# Substitutions in a nanobody against a Campylobacter DUF5666 protein

The target is a DUF5666 domain-containing protein from Campylobacter, possibly a single domain of it.

Target sequence: MRKIFVLISVCGAFFGGDLKLDFVSGDGLNLMINSKNYLALEKPCAGWKTGDEIEIIDGDKNAKCLEAVVLNLKTKTTCRLLCDAK

Starting nanobody (VHH): QVQLQESGGGLVQPGGSLRLSCAASGFTVSDNRMYWVRQAPEKGLEWVSTIRPGGGDTYYKDSVKGRFTVSRDNAKNTLYLQMNSLKPEDAAQYYCAKGPRNPGYGIRSFDSRGQGTQVTVSS

Folding the sequences together gives this model.
Amino acid sequence: MRKIFVLISVCGAFFGGDLKLDFVSGDGLNLMINSKNYLALEKPCAGWKTGDEIEIIDGDKNAKCLEAVVLNLKTKTTCRLLCDAK
Amino acid sequence: QVQLQESGGGLVQPGGSLRLSCAASGFTVSDNRMYWVRQAPEKGLEWVSTIRPGGGDTYYKDSVKGRFTVSRDNAKNTLYLQMNSLKPEDAAQYYCAKGPRNPGYGIRSFDSRGQGTQVTVSS
Repeated sequence: MRKIFVLISVCGAFFGGDLKLDFVSGDGLNLMINSKNYLALEKPCAGWKTGDEIEIIDGDKNAKCLEAVVLNLKTKTTCRLLCDAK
Repeated sequence: QVQLQESGGGLVQPGGSLRLSCAASGFTVSDNRMYWVRQAPEKGLEWVSTIRPGGGDTYYKDSVKGRFTVSRDNAKNTLYLQMNSLKPEDAAQYYCAKGPRNPGYGIRSFDSRGQGTQVTVSS
């Protein structure tokens, strides 16, 4: 009963809390996610703020640092990023 | 066993509408992140829309915002994509997918997806 109640409480909290934006520069061009640096590829990630909840929706995780498409769950916008190998 | 089956594709003129359906079995649609993705000839897989579990927040690729609407019918365990104001650029094989448990893996590591349904837009 208590075990089930605790699980229900955790499941009832619909957190986007998988990833957070660690840093975004004021111009929206430099970002950090999971301690890795990214550059906005086509245009700045406008309106994105440090701490926003995000989801990586496209990218090749099996290759070296490449292009990714990231969804910002707070602003409901996407940004195309290039992983900075540094 | 997890199964997904898309339907509702077809030939439509530019500006037309289609409603895609994705019948799911083996899991509860409303408990899972569900995705619509598409693939045009000679192109990679492209994210179109997401509906998240529970409250069902929805998200869209910029080029389809305001034209496409993702939804679900929990009683039928079915995901939908309403596509309005269709453009030639929207022509593709459309797939519904049950998303990865870890969102850091992206759309290329889906747990499951269906066989897809073809959407063709031509005058």

Numbering runs sequentially along each chain, with no antibody scheme. The site spans the target's strands at Glu55 to Asp58 and Lys76 to Thr78, along with nearby Asp18, Lys61, Leu71 and Leu73.

All structures and outcomes here reflect a computational view of the interface, not a measurement. Each design is compared with the template, the best design so far.

## Design 1: R108F

Binder Arg108, in CDR3, forms a salt bridge with target Asp58. Predicted affinity following R108F turns out lower. No reliable pose emerges, plausibly because phenylalanine cannot pair with the carboxylate. The template keeps Arg108.

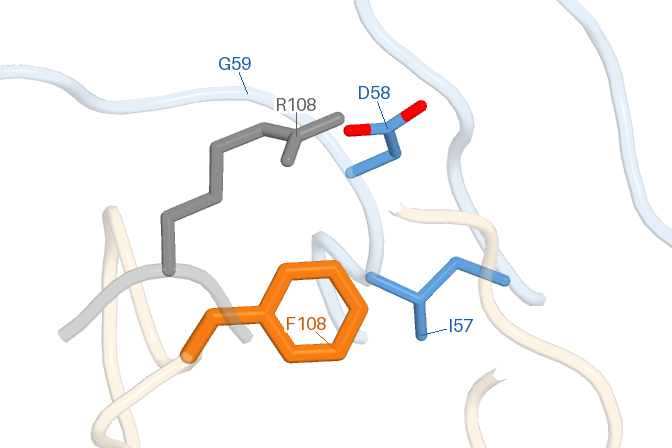
R108F near target Ile57, Asp58 and Gly59, with the old side chain gray, the new one orange and target residues blue. Dashes in these pictures mark polar contacts in a single prediction; a bond that most other predictions lack is treated as absent in the text.

## Design 2: Y59V

Binder Tyr59, in CDR2, rests against target Leu71, Leu73 and Lys76. Incorporating Y59V is expected to reduce affinity. The new contacts are uncertain, but valine is probably too short to cover this patch. Tyr59 stays.

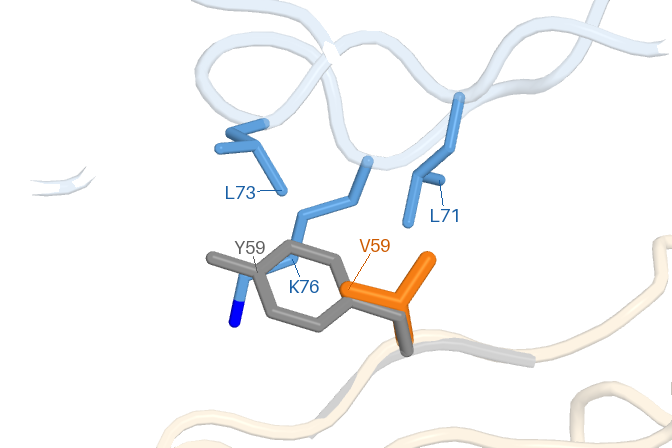
Y59V laid onto the earlier pose, beside target Leu71, Leu73 and Lys76.

## Design 3: R52Y

Binder Arg52, in CDR2, forms salt bridges with target Asp18 and Glu55 and touches Leu73. In the R52Y variant, the binder's modelled hold on the target is stronger, making it the template.

Tyr52 hydrogen-bonds to target Glu55 and still meets Leu73. The pose shifts, and binder Arg33 now lies against Glu55. A ring tipped with a hydroxyl may suit this mix of acidic and nonpolar surface well enough to outweigh the lost salt bridges.

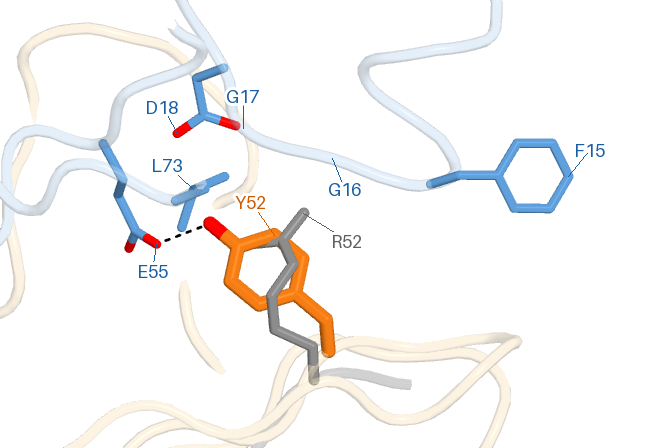
R52Y with target Asp18, Glu55 and Leu73.

## Design 4: Y52W and R101I

Binder Tyr52 engages target Glu55 and Leu73, while Arg101 in CDR3 has no steady partner. Predicted binding with Y52W and R101I worsens, and neither is kept. The pose is unresolved. Tryptophan adds bulk and removes the hydroxyl, though either substitution could be responsible.

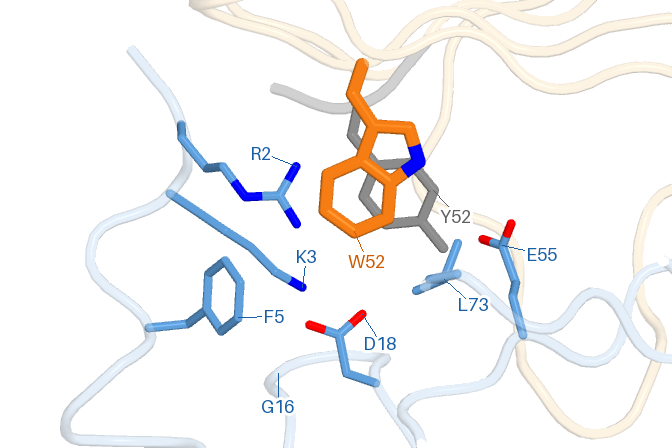
Y52W with target Asp18, Glu55 and Leu73.

## Design 5: Y105F and G106S

In CDR3, Tyr105 leans on target Lys61, and Gly106 grazes target Ile56, Ile57 and Asp58. Computed affinity following Y105F and G106S turns out much lower, so the template stands. No dependable pose emerges. The missing hydroxyl may matter, or serine may crowd the target strand.

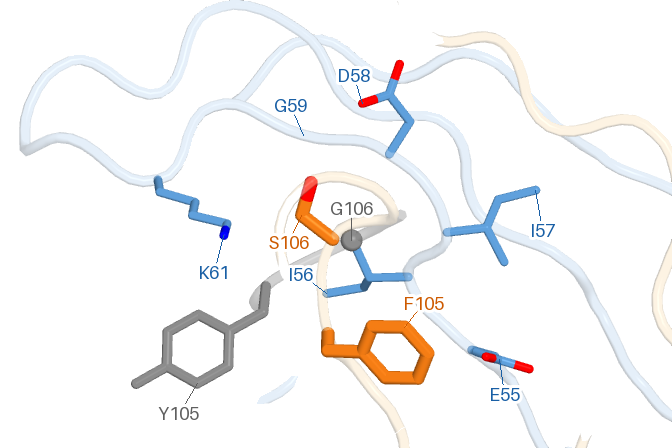
Y105F and G106S near target Ile56, Ile57, Asp58 and Lys61.

## Design 6: Y52L and R108K

Binder Tyr52 hydrogen-bonds to target Glu55, and binder Arg108 pairs with target Asp58. Incorporating Y52L and R108K is predicted to reduce affinity sharply, and both are dropped. The binder's placement is unclear. Leucine cannot supply that hydrogen bond and lysine has less reach than arginine, so both may contribute.

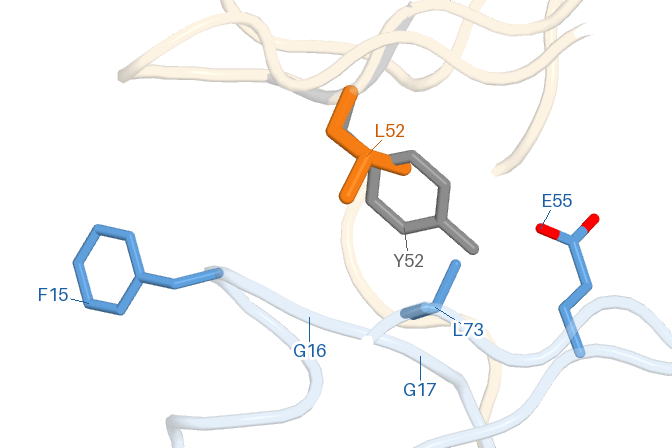
Y52L laid onto the earlier pose, near target Glu55 and Leu73.

## Design 7: Y105G

Binder Tyr105 sits against target Lys61. In the Y105G variant, the computed hold on the target is far weaker, so the template is unchanged. The model settles on no pose. Glycine leaves no side chain to meet Lys61 and probably loosens CDR3.

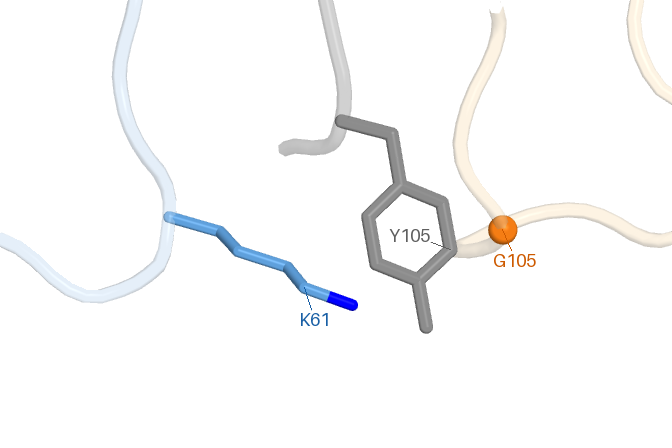
Y105G laid onto the earlier pose, beside target Lys61.

## Design 8: N102E and Y105Q

In CDR3, Asn102 has no steady contact, and Tyr105 touches target Lys61. Predicted binding with N102E and Y105Q improves, and both enter the template.

Gln105 preserves the Lys61 contact, so a ring is not essential for it. Glu102 finds no lasting partner here, although its charge may complement the lysine from a distance. Neither substitution can be credited alone.

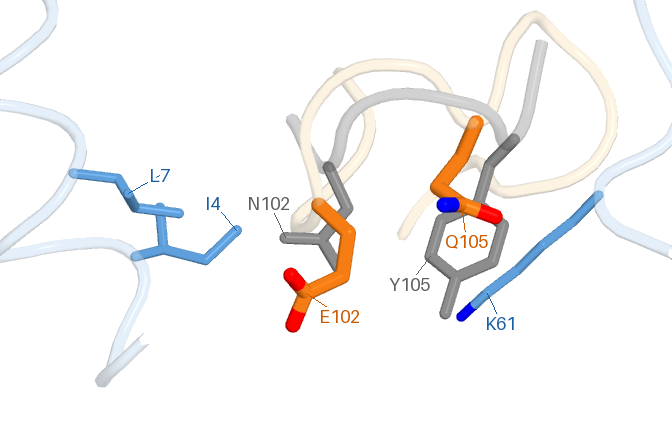
N102E and Y105Q with target Ile4, Leu7 and Lys61.

## Design 9: Y59W and G104V

Binder Tyr59 covers target Leu71, Leu73 and Lys76, while Gly104 in CDR3 brushes target Asp18 and Ile56. Modelled affinity following Y59W and G104V turns out much lower, and neither is retained. The geometry is uncertain, but either larger residue could crowd its surroundings.

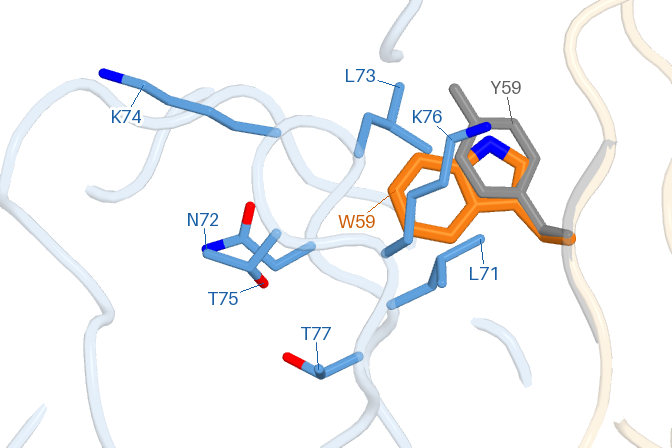
Y59W laid onto the earlier pose, near target Leu71, Leu73 and Lys76.

## Design 10: Y35R and Q105R

Tyr35, in CDR1, touches and hydrogen-bonds to target Glu55, and binder Gln105 rests on target Lys61. Incorporating Y35R and Q105R is expected to reduce affinity, so the template stands.

Arg35 forms a salt bridge with Glu55, while Arg105 leaves Lys61 and only skims target Ile56. Repulsion from the lysine may be involved, or the salt bridge may be a poor exchange for the tyrosine.

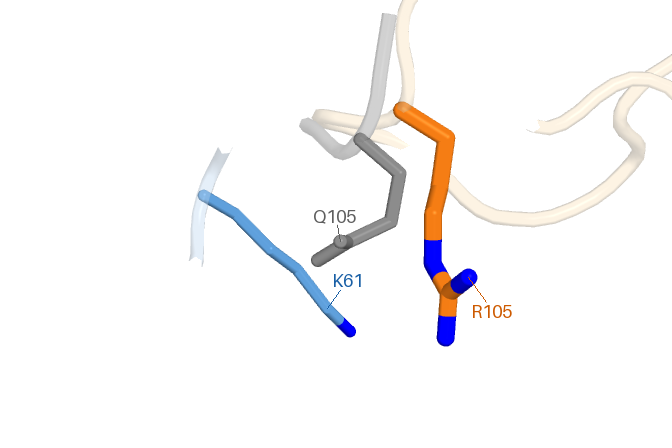
Q105R beside target Lys61.

## Design 11: T50Y and Q105D

Thr50, in CDR2, has no consistent target contact, whereas binder Gln105 meets target Lys61. In the T50Y and Q105D variant, the predicted hold is far weaker, and both are discarded. No clear pose results. Tyrosine may overfill the space, or aspartate may be too short despite its complementary charge.

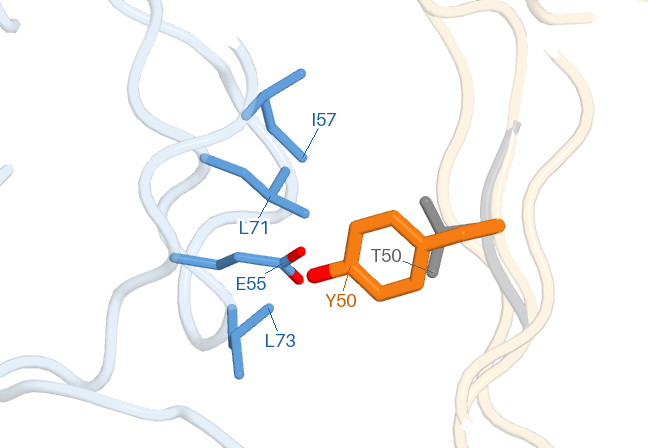
T50Y laid onto the earlier pose, near target Glu55, Ile57, Leu71 and Leu73.

## Design 12: Y59W

Binder Tyr59, lying on target Leu71, Leu73 and Lys76, now changes alone. Computed binding with Y59W worsens greatly, with no trustworthy pose, and Tyr59 stays. Since valine also loses, the patch seems to favor tyrosine's size and shape. This substitution could account for Design 9, leaving the effect of G104V unknown.

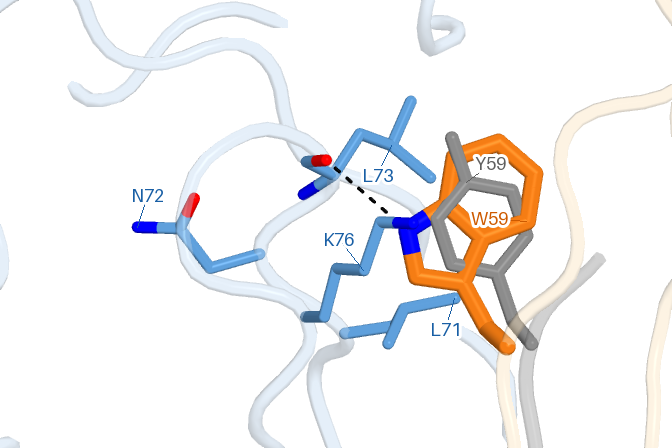
Y59W with target Leu71, Asn72, Leu73 and Lys76.

## Design 13: Y35V and E102R

Binder Tyr35 hydrogen-bonds to target Glu55, while binder Glu102 lacks a steady partner. Predicted affinity following Y35V and E102R turns out much lower, and neither is kept. The interface is poorly defined. Valine cannot make the hydrogen bond, and the charge reversal may be unfavorable near target Lys61.

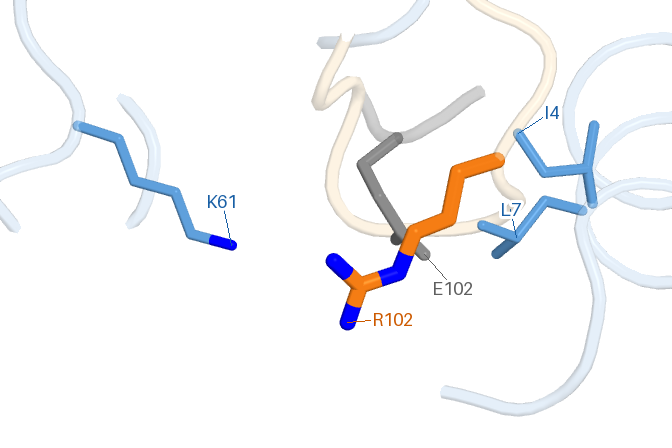
E102R laid onto the earlier pose, with target Ile4, Leu7 and Lys61.

## Design 14: R101F and Q105Y

Binder Arg101 makes no lasting contact, and binder Gln105 touches target Lys61. Incorporating R101F and Q105Y is predicted to boost affinity, and this becomes the template.

Tyr105 lies against Lys61, hydrogen-bonds to its backbone, and forms a backbone-to-backbone hydrogen bond with target Gly59. Phe101 has no steady partner, and binder Ile107 loses its packing against target Ile57. The added bonds may explain the gain, but either substitution could promote them.

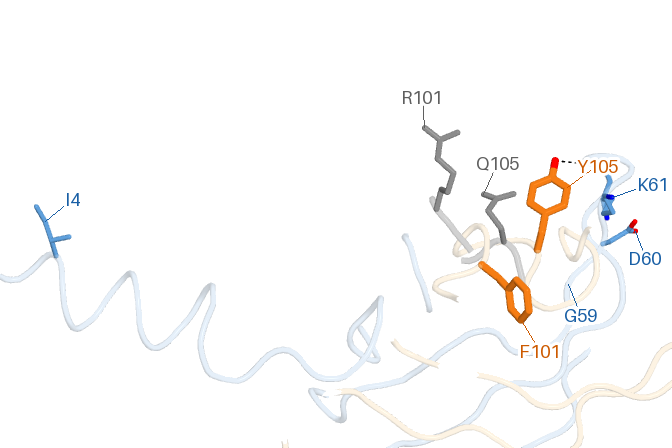
R101F and Q105Y with target Gly59, Asp60 and Lys61.

## Design 15: P103H and R108N

Pro103, in CDR3, lightly contacts target Asp18 and Ile56. Binder Arg108 pairs with target Asp58 and also contacts Lys61. Modelled binding with P103H and R108N worsens sharply, so the template stands. No pose is convincing. Asparagine forfeits the salt bridge, and replacing proline may also disturb the loop.

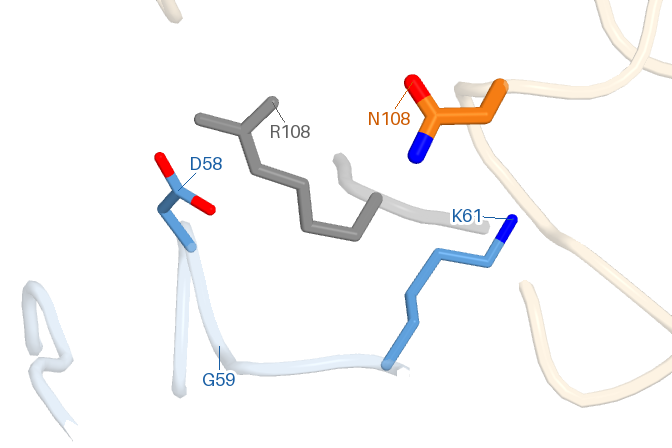
R108N laid onto the earlier pose, near target Asp58, Gly59 and Lys61.

## Design 16: Y105N

Binder Tyr105 engages target Gly59 and Lys61. Computed affinity following Y105N turns out much lower, and Tyr105 stays. The new contacts cannot be assigned. Asparagine is shorter than tyrosine or glutamine and may be unable to lie along the lysine.

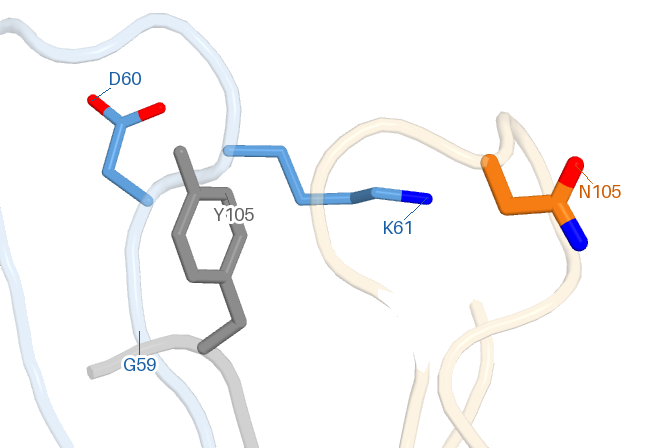
Y105N laid onto the earlier pose, beside target Gly59, Asp60 and Lys61.

## Design 17: P100Y and P103H

In CDR3, Pro100 has no steady contact, and Pro103 grazes target Asp18 and Ile56. Incorporating P100Y and P103H is expected to reduce affinity greatly, and both prolines stay. The pose is uncertain. Such sparse contacts do not explain the loss, which may reflect a change in loop shape.

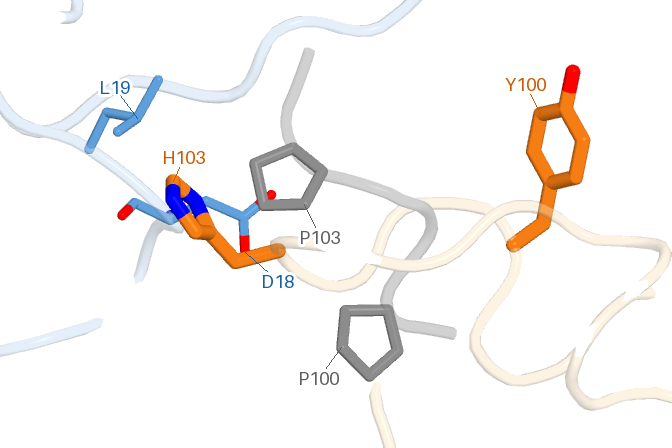
P100Y and P103H laid onto the earlier pose, near target Asp18 and Leu19.

## Design 18: F101A

Binder Phe101 has no consistent target contact. In the F101A variant, the predicted hold is stronger, and the substitution is kept.

Ala101 has no steady partner either, but its neighbors gain contacts. Binder Tyr105 hydrogen-bonds to target Asn62, binder Gly106 bonds backbone to backbone with target Ile56, and binder Arg108 meets target Gly59. A small side chain probably lets CDR3 settle more closely.

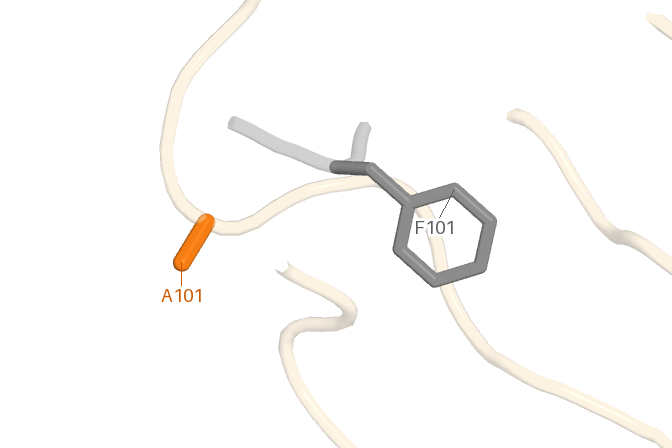
F101A, with the old binder laid onto the new pose.

## The resulting design

Design 18 is the best overall. It carries R52Y, R101A and N102E relative to the start, and its predicted binding is far better, with a confidently modelled interface.

Final sequence: QVQLQESGGGLVQPGGSLRLSCAASGFTVSDNRMYWVRQAPEKGLEWVSTIYPGGGDTYYKDSVKGRFTVSRDNAKNTLYLQMNSLKPEDAAQYYCAKGPAEPGYGIRSFDSRGQGTQVTVSS

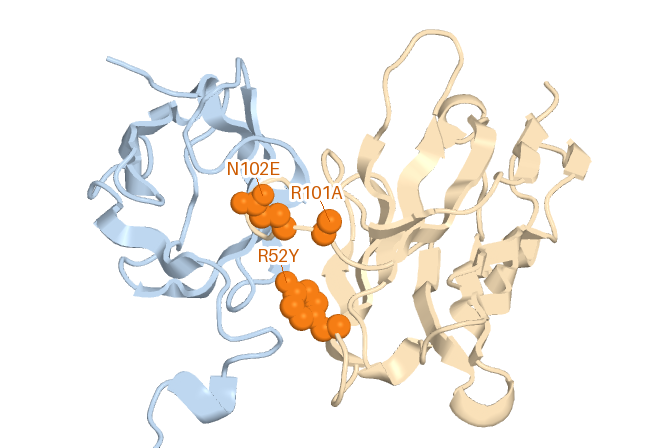
The final complex, with the target pale blue, the binder pale orange and side chains that differ from the start as orange spheres.

## What this target wants from a binder

The predictions favor surrounding target Glu55 with hydrogen-bond donors: binder Tyr35, Tyr52 and Arg33, the last also pairing with target Asp18. The nonpolar surface takes aromatic side chains, with binder Tyr59 on target Leu71 and Leu73, and framework Trp47 on target Ile57 and Thr78. Framework Lys65 bonds to the backbone of target Lys76. Arg33, Trp47 and Lys65 are never varied, so their roles rest on modelled contacts alone.

In CDR3, binder residues 104 to 107 form backbone hydrogen bonds with the target's strand and adjoining loop. Around them, the predictions favor a small residue at 101, arginine at 108 for target Asp58, and a long, neutral, polar side chain at 105, tyrosine or glutamine, against target Lys61. Binder Glu102 forms a salt bridge with that lysine in the final model.

Single substitutions argue against valine or tryptophan at binder position 59, glycine or asparagine at 105, and phenylalanine at 108. Replacing Tyr35, Tyr52, the CDR3 prolines, Gly104 or Gly106 also looks unfavorable, though that evidence comes only from paired substitutions.